Designing a nanobody against an HTH merR-type domain-containing protein

The target was a bacterial HTH merR-type domain-containing protein.

Target sequence: MSQEILYTVPQLSKELAITERTIRFYESKNLIKPKRVGSTRIFNYKDRARLLIILRAKKLGFSLKEIKTYLDLYEVEPSQKIQSKNALKAISHRLFQLEDQKKEINIIIKELKSLKKDIVKTLEHS

Starting nanobody, numbered sequentially along the chain: DVQLQESGGGLVQAGGSLRLSCAASGSLLSLLEVGWWRQAPGKEREFVARILGGPRKGLADSVKGRFTISIDSAENTLALQMNRLKPEDTAVYYCFALGGSQYWGQGTQVTVSS

Predicted starting complex, target first:
């Protein structure tokens, strides 16, 4: 017989290396909905998984609005087809942005290398 | 569903090293969490090490400085490098993954002799 692991705000804060304020902020935005036992918030493994999704998506550059849309679709669309289409569209857009930024960065690096070469020559002749 | 298969367990002398590997049927980088747990005889399963999506790594206090967790993206395997092994590290080691559900491997025995 397996027992479900339950988490408190301090435990998740320590484990995930985020502040308790951050966890409460996501609750206030309805991104996570832990149960309450008295005054204590209790998270099950699904609640912890939702928090992990939020943290990963924020690191990848998605907005809280985009993240909420994804999480809300999971709860109301059991086939996951609409959720998957939403995710694919958002990921494709983010990839396009990043590939465009990569091209811009490469141009800047090339320009700086050229300027550095010219300055080195100037210093060698002085 | 994600299928997990551990390898690399065995018998080693105290002070020695072992490297555990876990092969997964899906991309490890797409999972929310991957990690290692262990269970010694007569004890409950305990956390050893994890990688949370991205660069976040966690280690149990009892293994910090001795164990290292990593993903080999080329081979799509999760690894646990175990150095300076102690008899207290003797246990069955389980690969764990979190995605749409929780997934566990079958376990691999690690025995550290004194």

None of these binders was made or tested, and all structures and outcomes described here are computed predictions.

1. Leu31Phe + Gly53Asn + Gly100Asn, one substitution in each CDR, ranked higher than the start and became the working design. In CDR2, Asn53 rested against target Arg56, which glycine had only grazed. In CDR3, Asn100 came within reach of target Tyr74 and Gln80. There were losses too: position 31 gave up its backbone hydrogen bond to target Arg56, and the binder's own Arg56 lost its hydrogen bond to the backbone of target Leu16. The added packing may have outweighed these, but this variant alone could not assign credit.

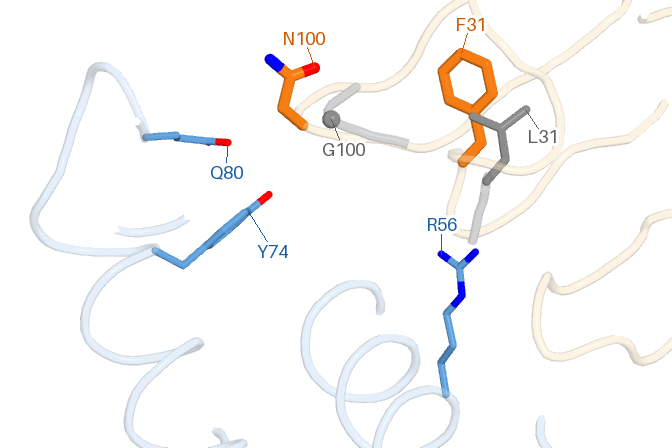
Gly100Asn and Leu31Phe near target Arg56, Tyr74 and Gln80, with old side chains in gray, new ones in orange and target residues in blue. The close-ups each come from a single predicted structure, whose polar contacts are dashed; a bond that most other predictions lack is treated as absent in the text.

2. Leu98Ile, in CDR3, ranked far lower and was dropped. Leucine had lain against target Tyr45 and Ala49, whereas with isoleucine the nanobody could not be placed reliably on the target. The two side chains are equal in size, but isoleucine branches closer to the backbone, which suggests that shape mattered here as well as hydrophobicity.

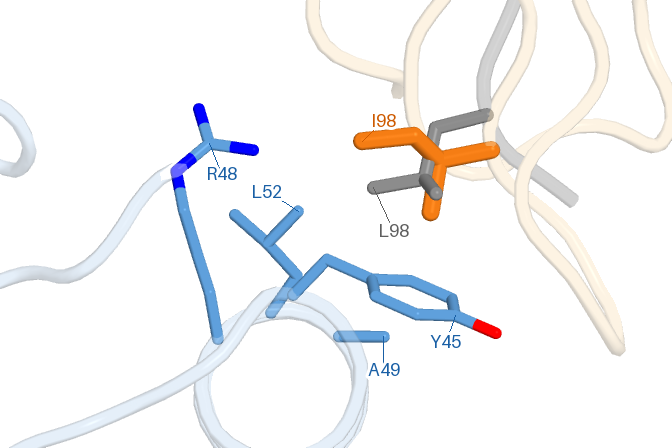
Leu98Ile beside target Tyr45, Arg48, Ala49 and Leu52.

3. Gly54Trp + Gln102Val ranked lower than the working design. In CDR2, tryptophan simply kept the backbone hydrogen bond that glycine had made to target Lys59. In CDR3, the shorter valine lost glutamine's contact with target Tyr45. Binder Asn53 gained a hydrogen bond to the backbone of target Leu52, but binder Leu32 and Leu98 both came away from target Ala49. Looser packing along that helix was a plausible cause.

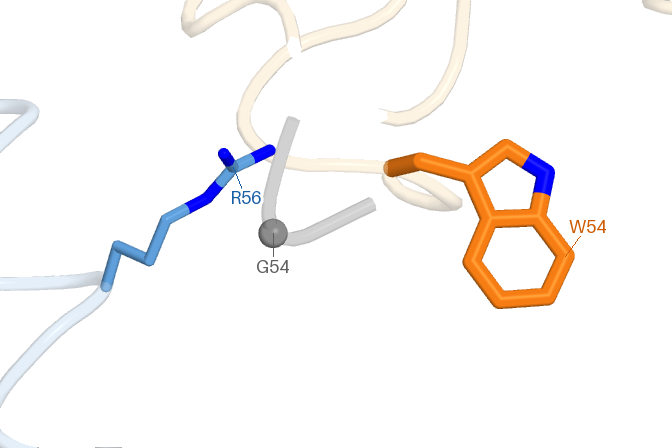
Gly54Trp shown with target Arg56.

4. With Leu29Met + Ser101Thr, the ranking was essentially unchanged, and neither substitution was kept. Thr101 in CDR3 formed a hydrogen bond to target Tyr45, which serine had only brushed. Meanwhile, Met29 in CDR1 lost the backbone hydrogen bond that leucine had made to target Arg56. The gain and the loss may have cancelled.

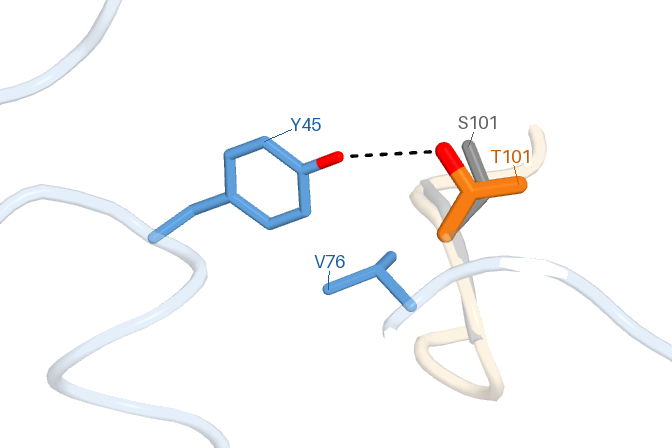
Ser101Thr near target Tyr45 and Val76.

5. Phe31Asp + Leu32Ile + Gly54Arg ranked far lower, and no dependable model of the complex emerged. In the working design, Phe31 had skimmed target Arg56, Leu32 had nestled among target Ala49, Leu52 and Ile53, and the Gly54 backbone had bonded to target Lys59. Reshaping the leucine could have spoiled its fit, and an arginine near target Lys59 could have been repelled, but the effects could not be separated.

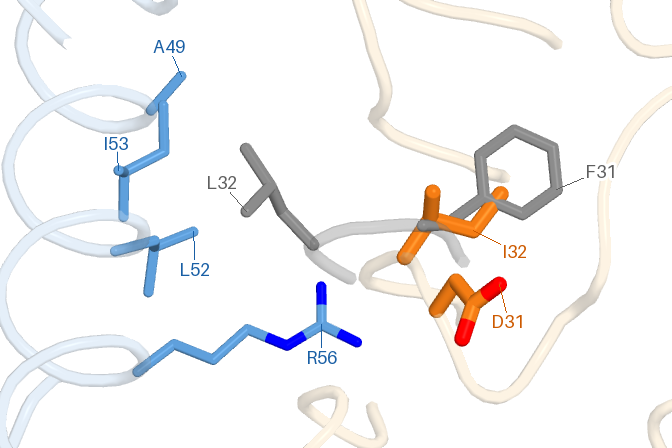
Leu32Ile and Phe31Asp, overlaid on the working design's pose, with target Ala49, Leu52, Ile53 and Arg56.

6. Phe31Thr + Glu33Asp + Pro55Ser also ranked far lower, leaving the binding geometry uncertain. Binder Phe31 and Pro55 had made only glancing contact with target Arg56 and Lys59, respectively, while Glu33 in CDR1 had formed a salt bridge with target Arg48. Shortening that acid was therefore the natural suspect, although the other substitutions might have contributed.

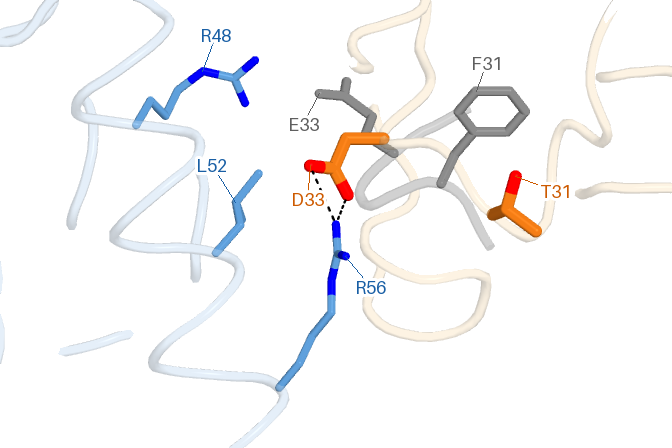
Glu33Asp and Phe31Thr with target Arg48, Leu52 and Arg56.

7. Glu33Asn, on its own, ranked far lower and was discarded. Asparagine is shorter than glutamate and uncharged, so it cannot reproduce the salt bridge to target Arg48. The variant had no convincing placement on the target, suggesting that this glutamate helped anchor the whole interface.

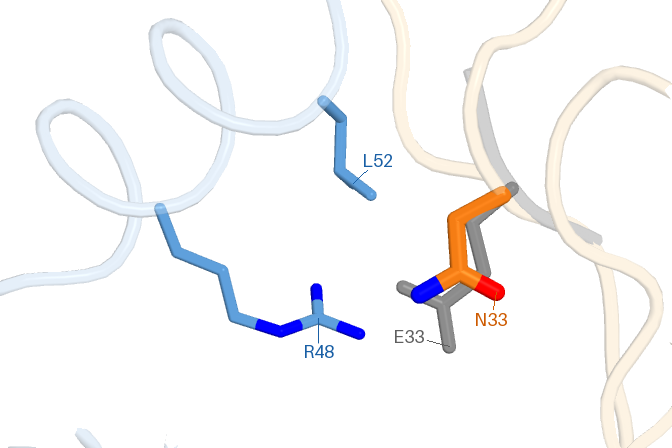
Glu33Asn, superimposed on the working design's pose, with target Arg48 and Leu52.

8. Pro55Glu, in CDR2, ranked higher and was carried forward. Proline had scarcely reached target Lys59, whereas glutamate lay alongside it and formed a salt bridge. Other contacts appeared as well: the binder's Phe31 backbone bonded to target Arg56, and its Asn53 made hydrogen bonds to that arginine and to the backbone of target Leu52. Giving the lysine an oppositely charged partner apparently helped settle the loops against this basic stretch of helix.

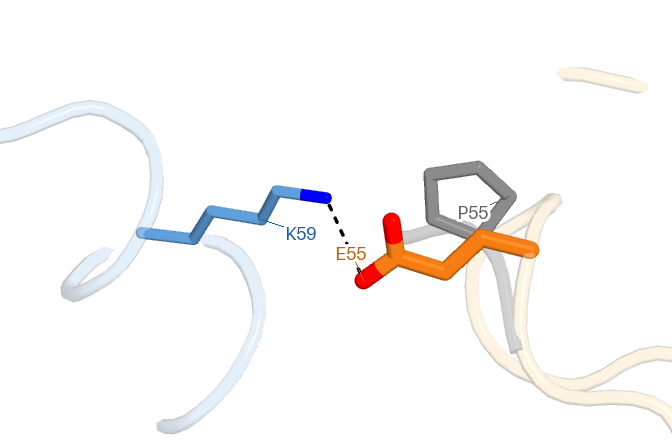
Pro55Glu next to target Lys59.

9. Ser30Ala + Asn100Gly ranked higher and became the new working design. Position 100, now back to its original glycine, exchanged a faint contact with target Tyr74 for a backbone hydrogen bond to target Gln80. At the binder's N-terminus, Asp1 settled against Gln80 and bonded to the backbones of target Gln80 and Lys81. Ala30 lost serine's backbone hydrogen bond to target Arg56 and only brushed that residue and Gln80. Removing the asparagine may have allowed a closer approach, though neither substitution was tried alone.

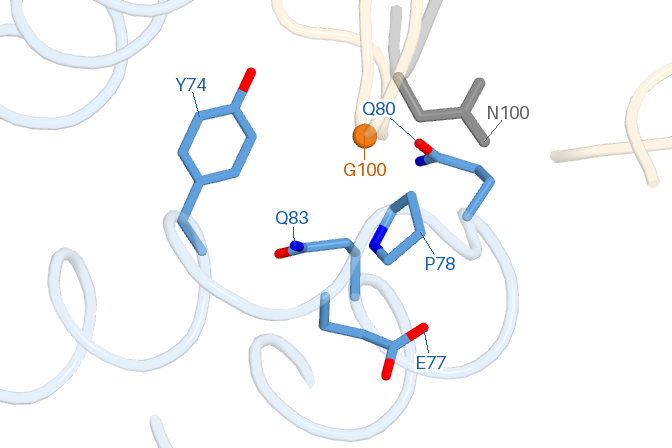
Asn100Gly among target Tyr74, Glu77, Pro78, Gln80 and Gln83.

10. Leu52Ala + Gly99Ala ranked lower. Trimming the binder's Leu52, in CDR2, removed most of its hydrophobic contact with the target's Leu52. In CDR3, Ala99 lost glycine's backbone hydrogen bond to target Tyr74 and merely grazed target Ala49. Binder Asp1 also let go of target Gln80 and Lys81. A new contact between binder Arg56 and target Leu16 evidently did not compensate, and either substitution could have been responsible.

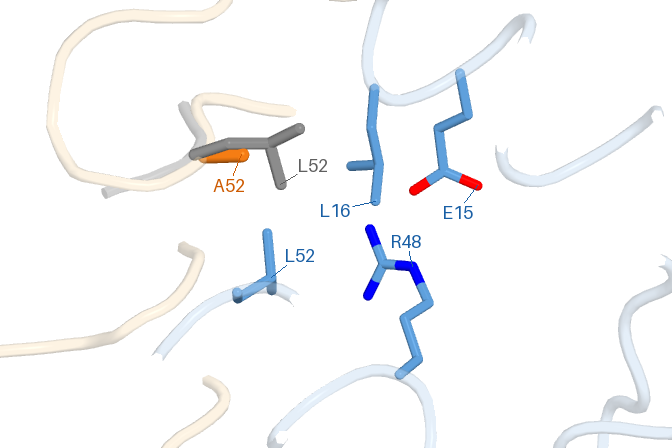
The binder's Leu52Ala with target Glu15, Leu16, Arg48 and Leu52.

11. Asn53Gly, a return to the starting residue, ranked lower, so asparagine stayed. Its side chain had rested against target Leu52 and Arg56, with a hydrogen bond to the backbone of that leucine. Glycine retained only a marginal contact with the arginine. This single reversal showed that Asn53, first introduced alongside other changes, contributed to the working design in its own right.

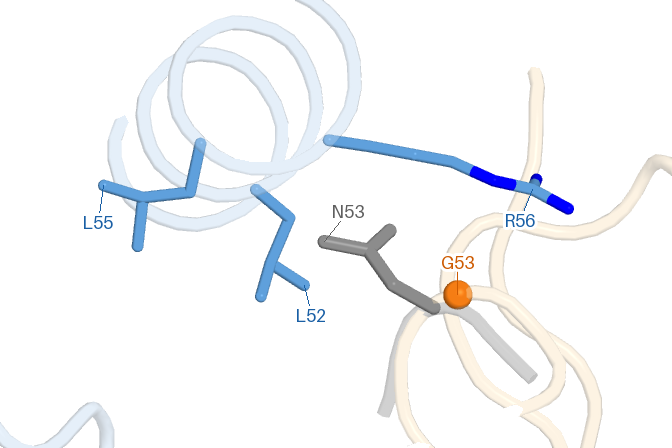
Asn53Gly beside target Leu52, Leu55 and Arg56.

12. Asn53Ser likewise ranked lower. Serine still leaned on target Arg56, but lost both the packing and the hydrogen bond with target Leu52. Farther away, binder Asp1 lost its bond to the backbone of target Lys81. Being polar was seemingly not enough at position 53, perhaps because serine's hydroxyl cannot reach as far as asparagine's amide.

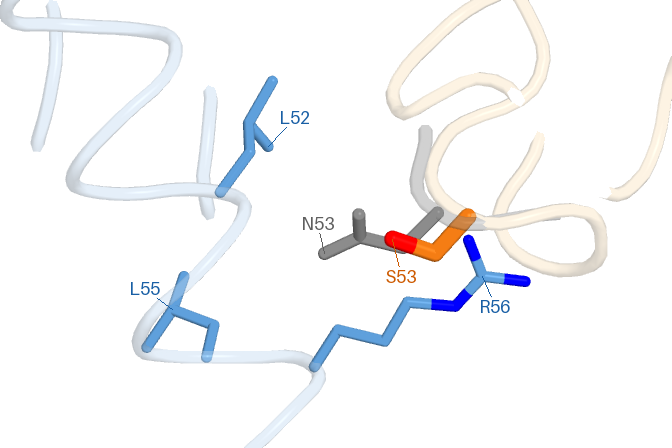
Asn53Ser with target Leu52, Leu55 and Arg56.

13. The pair Ala30Arg + Arg50Lys ranked lower. In CDR2, Lys50 behaved much like the arginine, forming a salt bridge with target Glu15 while sitting near the like charge of target Arg48. Arg30 regained a backbone hydrogen bond to target Arg56, and binder Arg56 picked up contact with target Leu16. Those contacts did not explain the drop. A likelier cause was the loss of binder Asp1's hold on target Gln80 and Lys81.

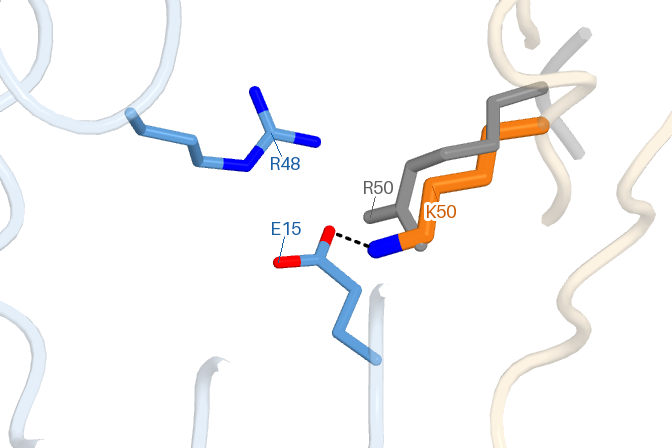
Arg50Lys near target Glu15 and Arg48.

14. Leu52Lys + Asn53Trp + Gly100Glu ranked far lower, with no trustworthy arrangement of the two proteins. The variant put a charge where the binder had made hydrophobic contact with target Leu52, and a bulky ring where asparagine had bonded to that residue's backbone. It also added an acidic side chain where the glycine backbone had bonded to target Gln80. Any of these could have disrupted the fit.

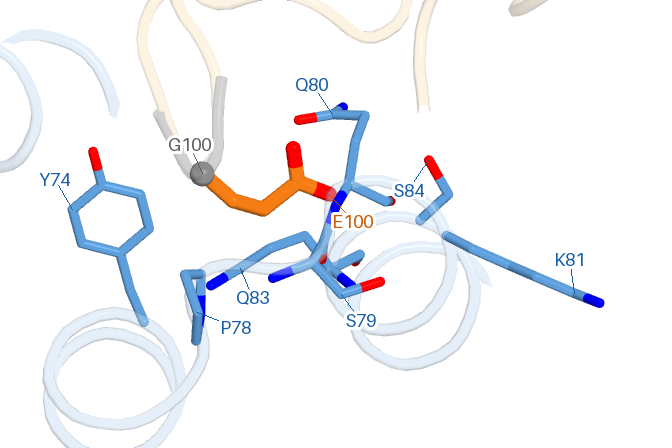
Gly100Glu, overlaid on the working design's pose, with target Tyr74, Pro78, Ser79, Gln80, Lys81, Gln83 and Ser84.

15. Glu33Asp, this time alone, ranked far lower. Aspartate kept the salt bridge to target Arg48, and binder Gly100 even gained a backbone hydrogen bond to target Tyr74, but binder Asp1 detached from target Gln80 and Lys81. Aspartate is one methylene shorter than glutamate, so maintaining the bridge may have pulled the nanobody out of position. The contacts only partly explained so large a fall, but charge alone was clearly insufficient.

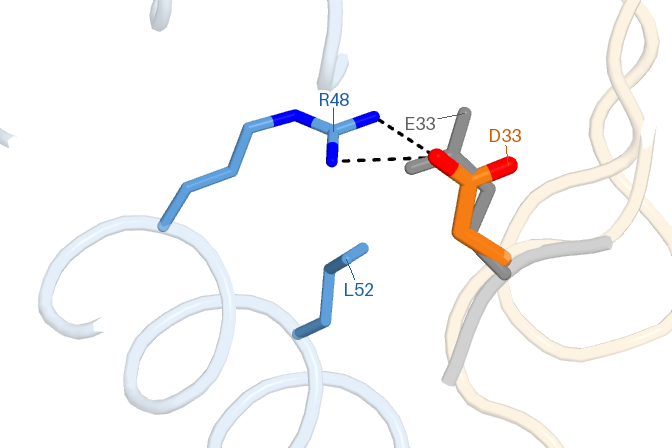
Glu33Asp beside target Arg48 and Leu52.

16. With Phe31Leu + Asn53Ile, the design ranked lower. Leu31 preserved phenylalanine's backbone hydrogen bond to target Arg56 and its contact with target Gln80. Ile53 stayed against target Arg56 but lost the packing and hydrogen bond with target Leu52, from which binder Leu32 also withdrew. Binder Arg56 switched its hydrogen bond from the backbone of target Glu15 to that of Leu16, and binder Asp1 released target Lys81. The contacts pointed more toward position 53, where isoleucine's side chain cannot donate a hydrogen bond, without clearing position 31.

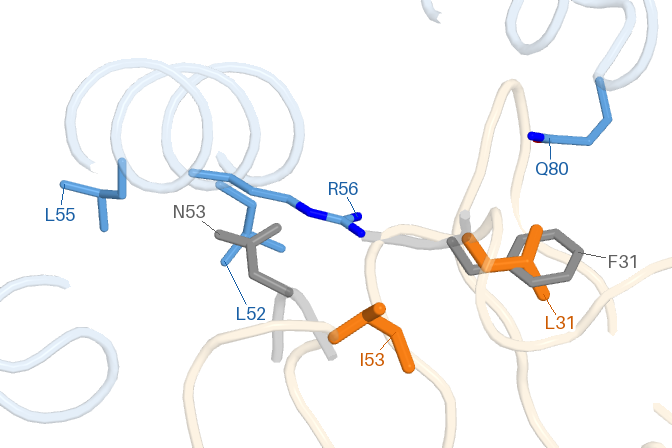
Asn53Ile and Phe31Leu with target Leu52, Leu55, Arg56 and Gln80.

17. Asn53Pro ranked lower too. Proline kept contact with target Arg56 but not with target Leu52. The backbones of binder Leu29 and Phe31 lost their hydrogen bonds to target Arg56, and binder Glu55 lost its salt bridge to target Lys59, although binder Arg56 gained a bond to the backbone of target Leu16. Proline has no hydrogen bond donor and restricts the backbone, so it may have shifted how both CDR1 and CDR2 met the helix.

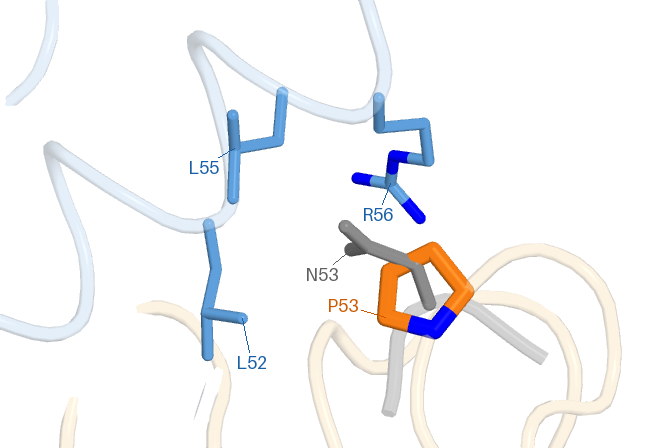
Asn53Pro near target Leu52, Leu55 and Arg56.

18. Leu29Ser, in CDR1, ranked lower and was not kept. The backbone hydrogen bond from this position to target Arg56 survived, yet binder Asp1 lost its contacts with target Gln80 and Lys81. The effect was probably indirect: leucine's larger, hydrophobic side chain may have supported the shape of CDR1 and the nearby N-terminus.

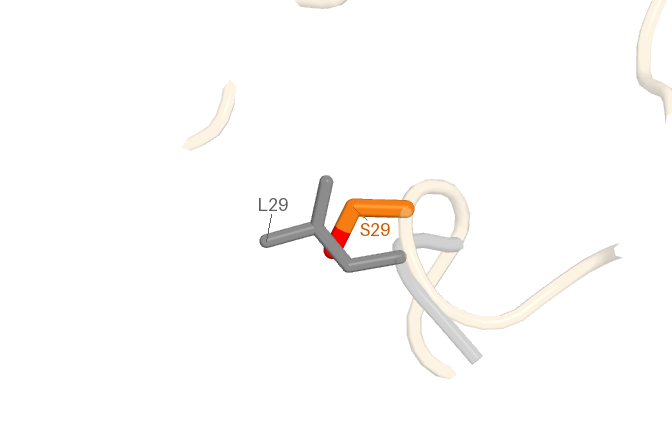
Leu29Ser, with no target residue close enough to be drawn.

19. Leu32Phe + Gly99Asp ranked far lower. The larger Phe32 still met target Leu52 and Ile53, but touched target Arg56 in place of Ala49, as though the ring had moved along the helix. Asp99 lost glycine's backbone hydrogen bond to target Tyr74 and found no lasting partner, while binder Asp1 again parted from target Gln80 and Lys81. Extra bulk at either position, or the new charge, could have been to blame.

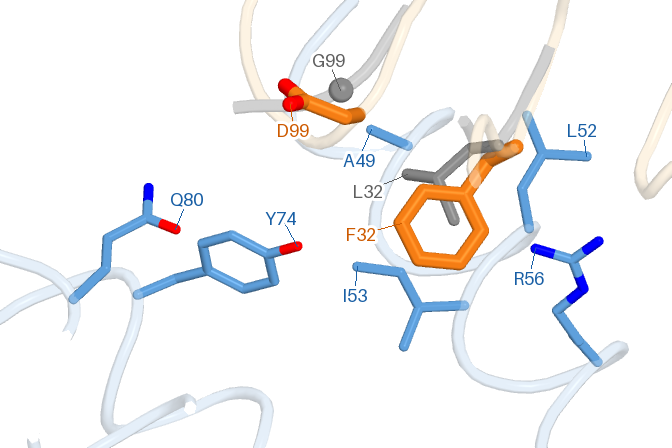
Leu32Phe and Gly99Asp with target Ala49, Leu52, Ile53, Arg56, Tyr74 and Gln80.

The best design overall was variant 9, which ranked far higher than the start and had a confidently predicted interface. Its net changes were Ser30Ala + Leu31Phe + Gly53Asn + Pro55Glu, since position 100 had returned to glycine.

Final sequence: DVQLQESGGGLVQAGGSLRLSCAASGSLLAFLEVGWWRQAPGKEREFVARILNGERKGLADSVKGRFTISIDSAENTLALQMNRLKPEDTAVYYCFALGGSQYWGQGTQVTVSS

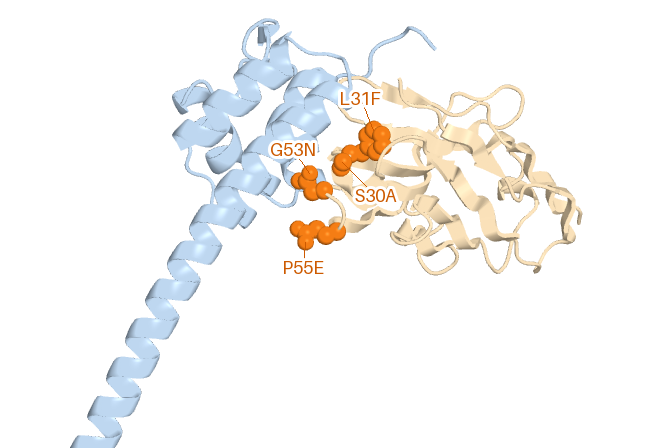
The whole final complex, with the target in pale blue, the binder in pale orange and the side chains that differ from the start as orange spheres.

The predictions favored a binder that covered the target's hydrophobic patch at Ala49, Leu52 and Ile53 and paired acids with the basic residues on either side. Binder Leu32, Leu52 and Leu98 supplied the cover, while binder Glu33 met target Arg48 and binder Glu55 met target Lys59. At binder position 53, asparagine was preferred to every alternative tried, probably because it could both pack against the helix and bond to its backbone.

Around that core, the backbones of binder Leu29 and Phe31 held target Arg56, and binder Arg50 paired with target Glu15. Binder Trp37 and Gln102 rested against target Ile5 and Tyr45, respectively. The favored design had glycines at 99 and 100, with backbone bonds to target Tyr74 and Gln80, and its Asp1, Val2 and Tyr103 gathered around that same glutamine.

The predictions argued most clearly against shortening binder Glu33, with or without its charge, and against swapping Leu98 for isoleucine. Replacing binder Asn53 or putting serine at 29 was also unfavorable. Changes to binder Leu32, Leu52, Gly54 and Gly99 ranked lower as well, though only combinations were tried. For this target, the favored side chains matched in length and shape as well as in charge or hydrophobicity.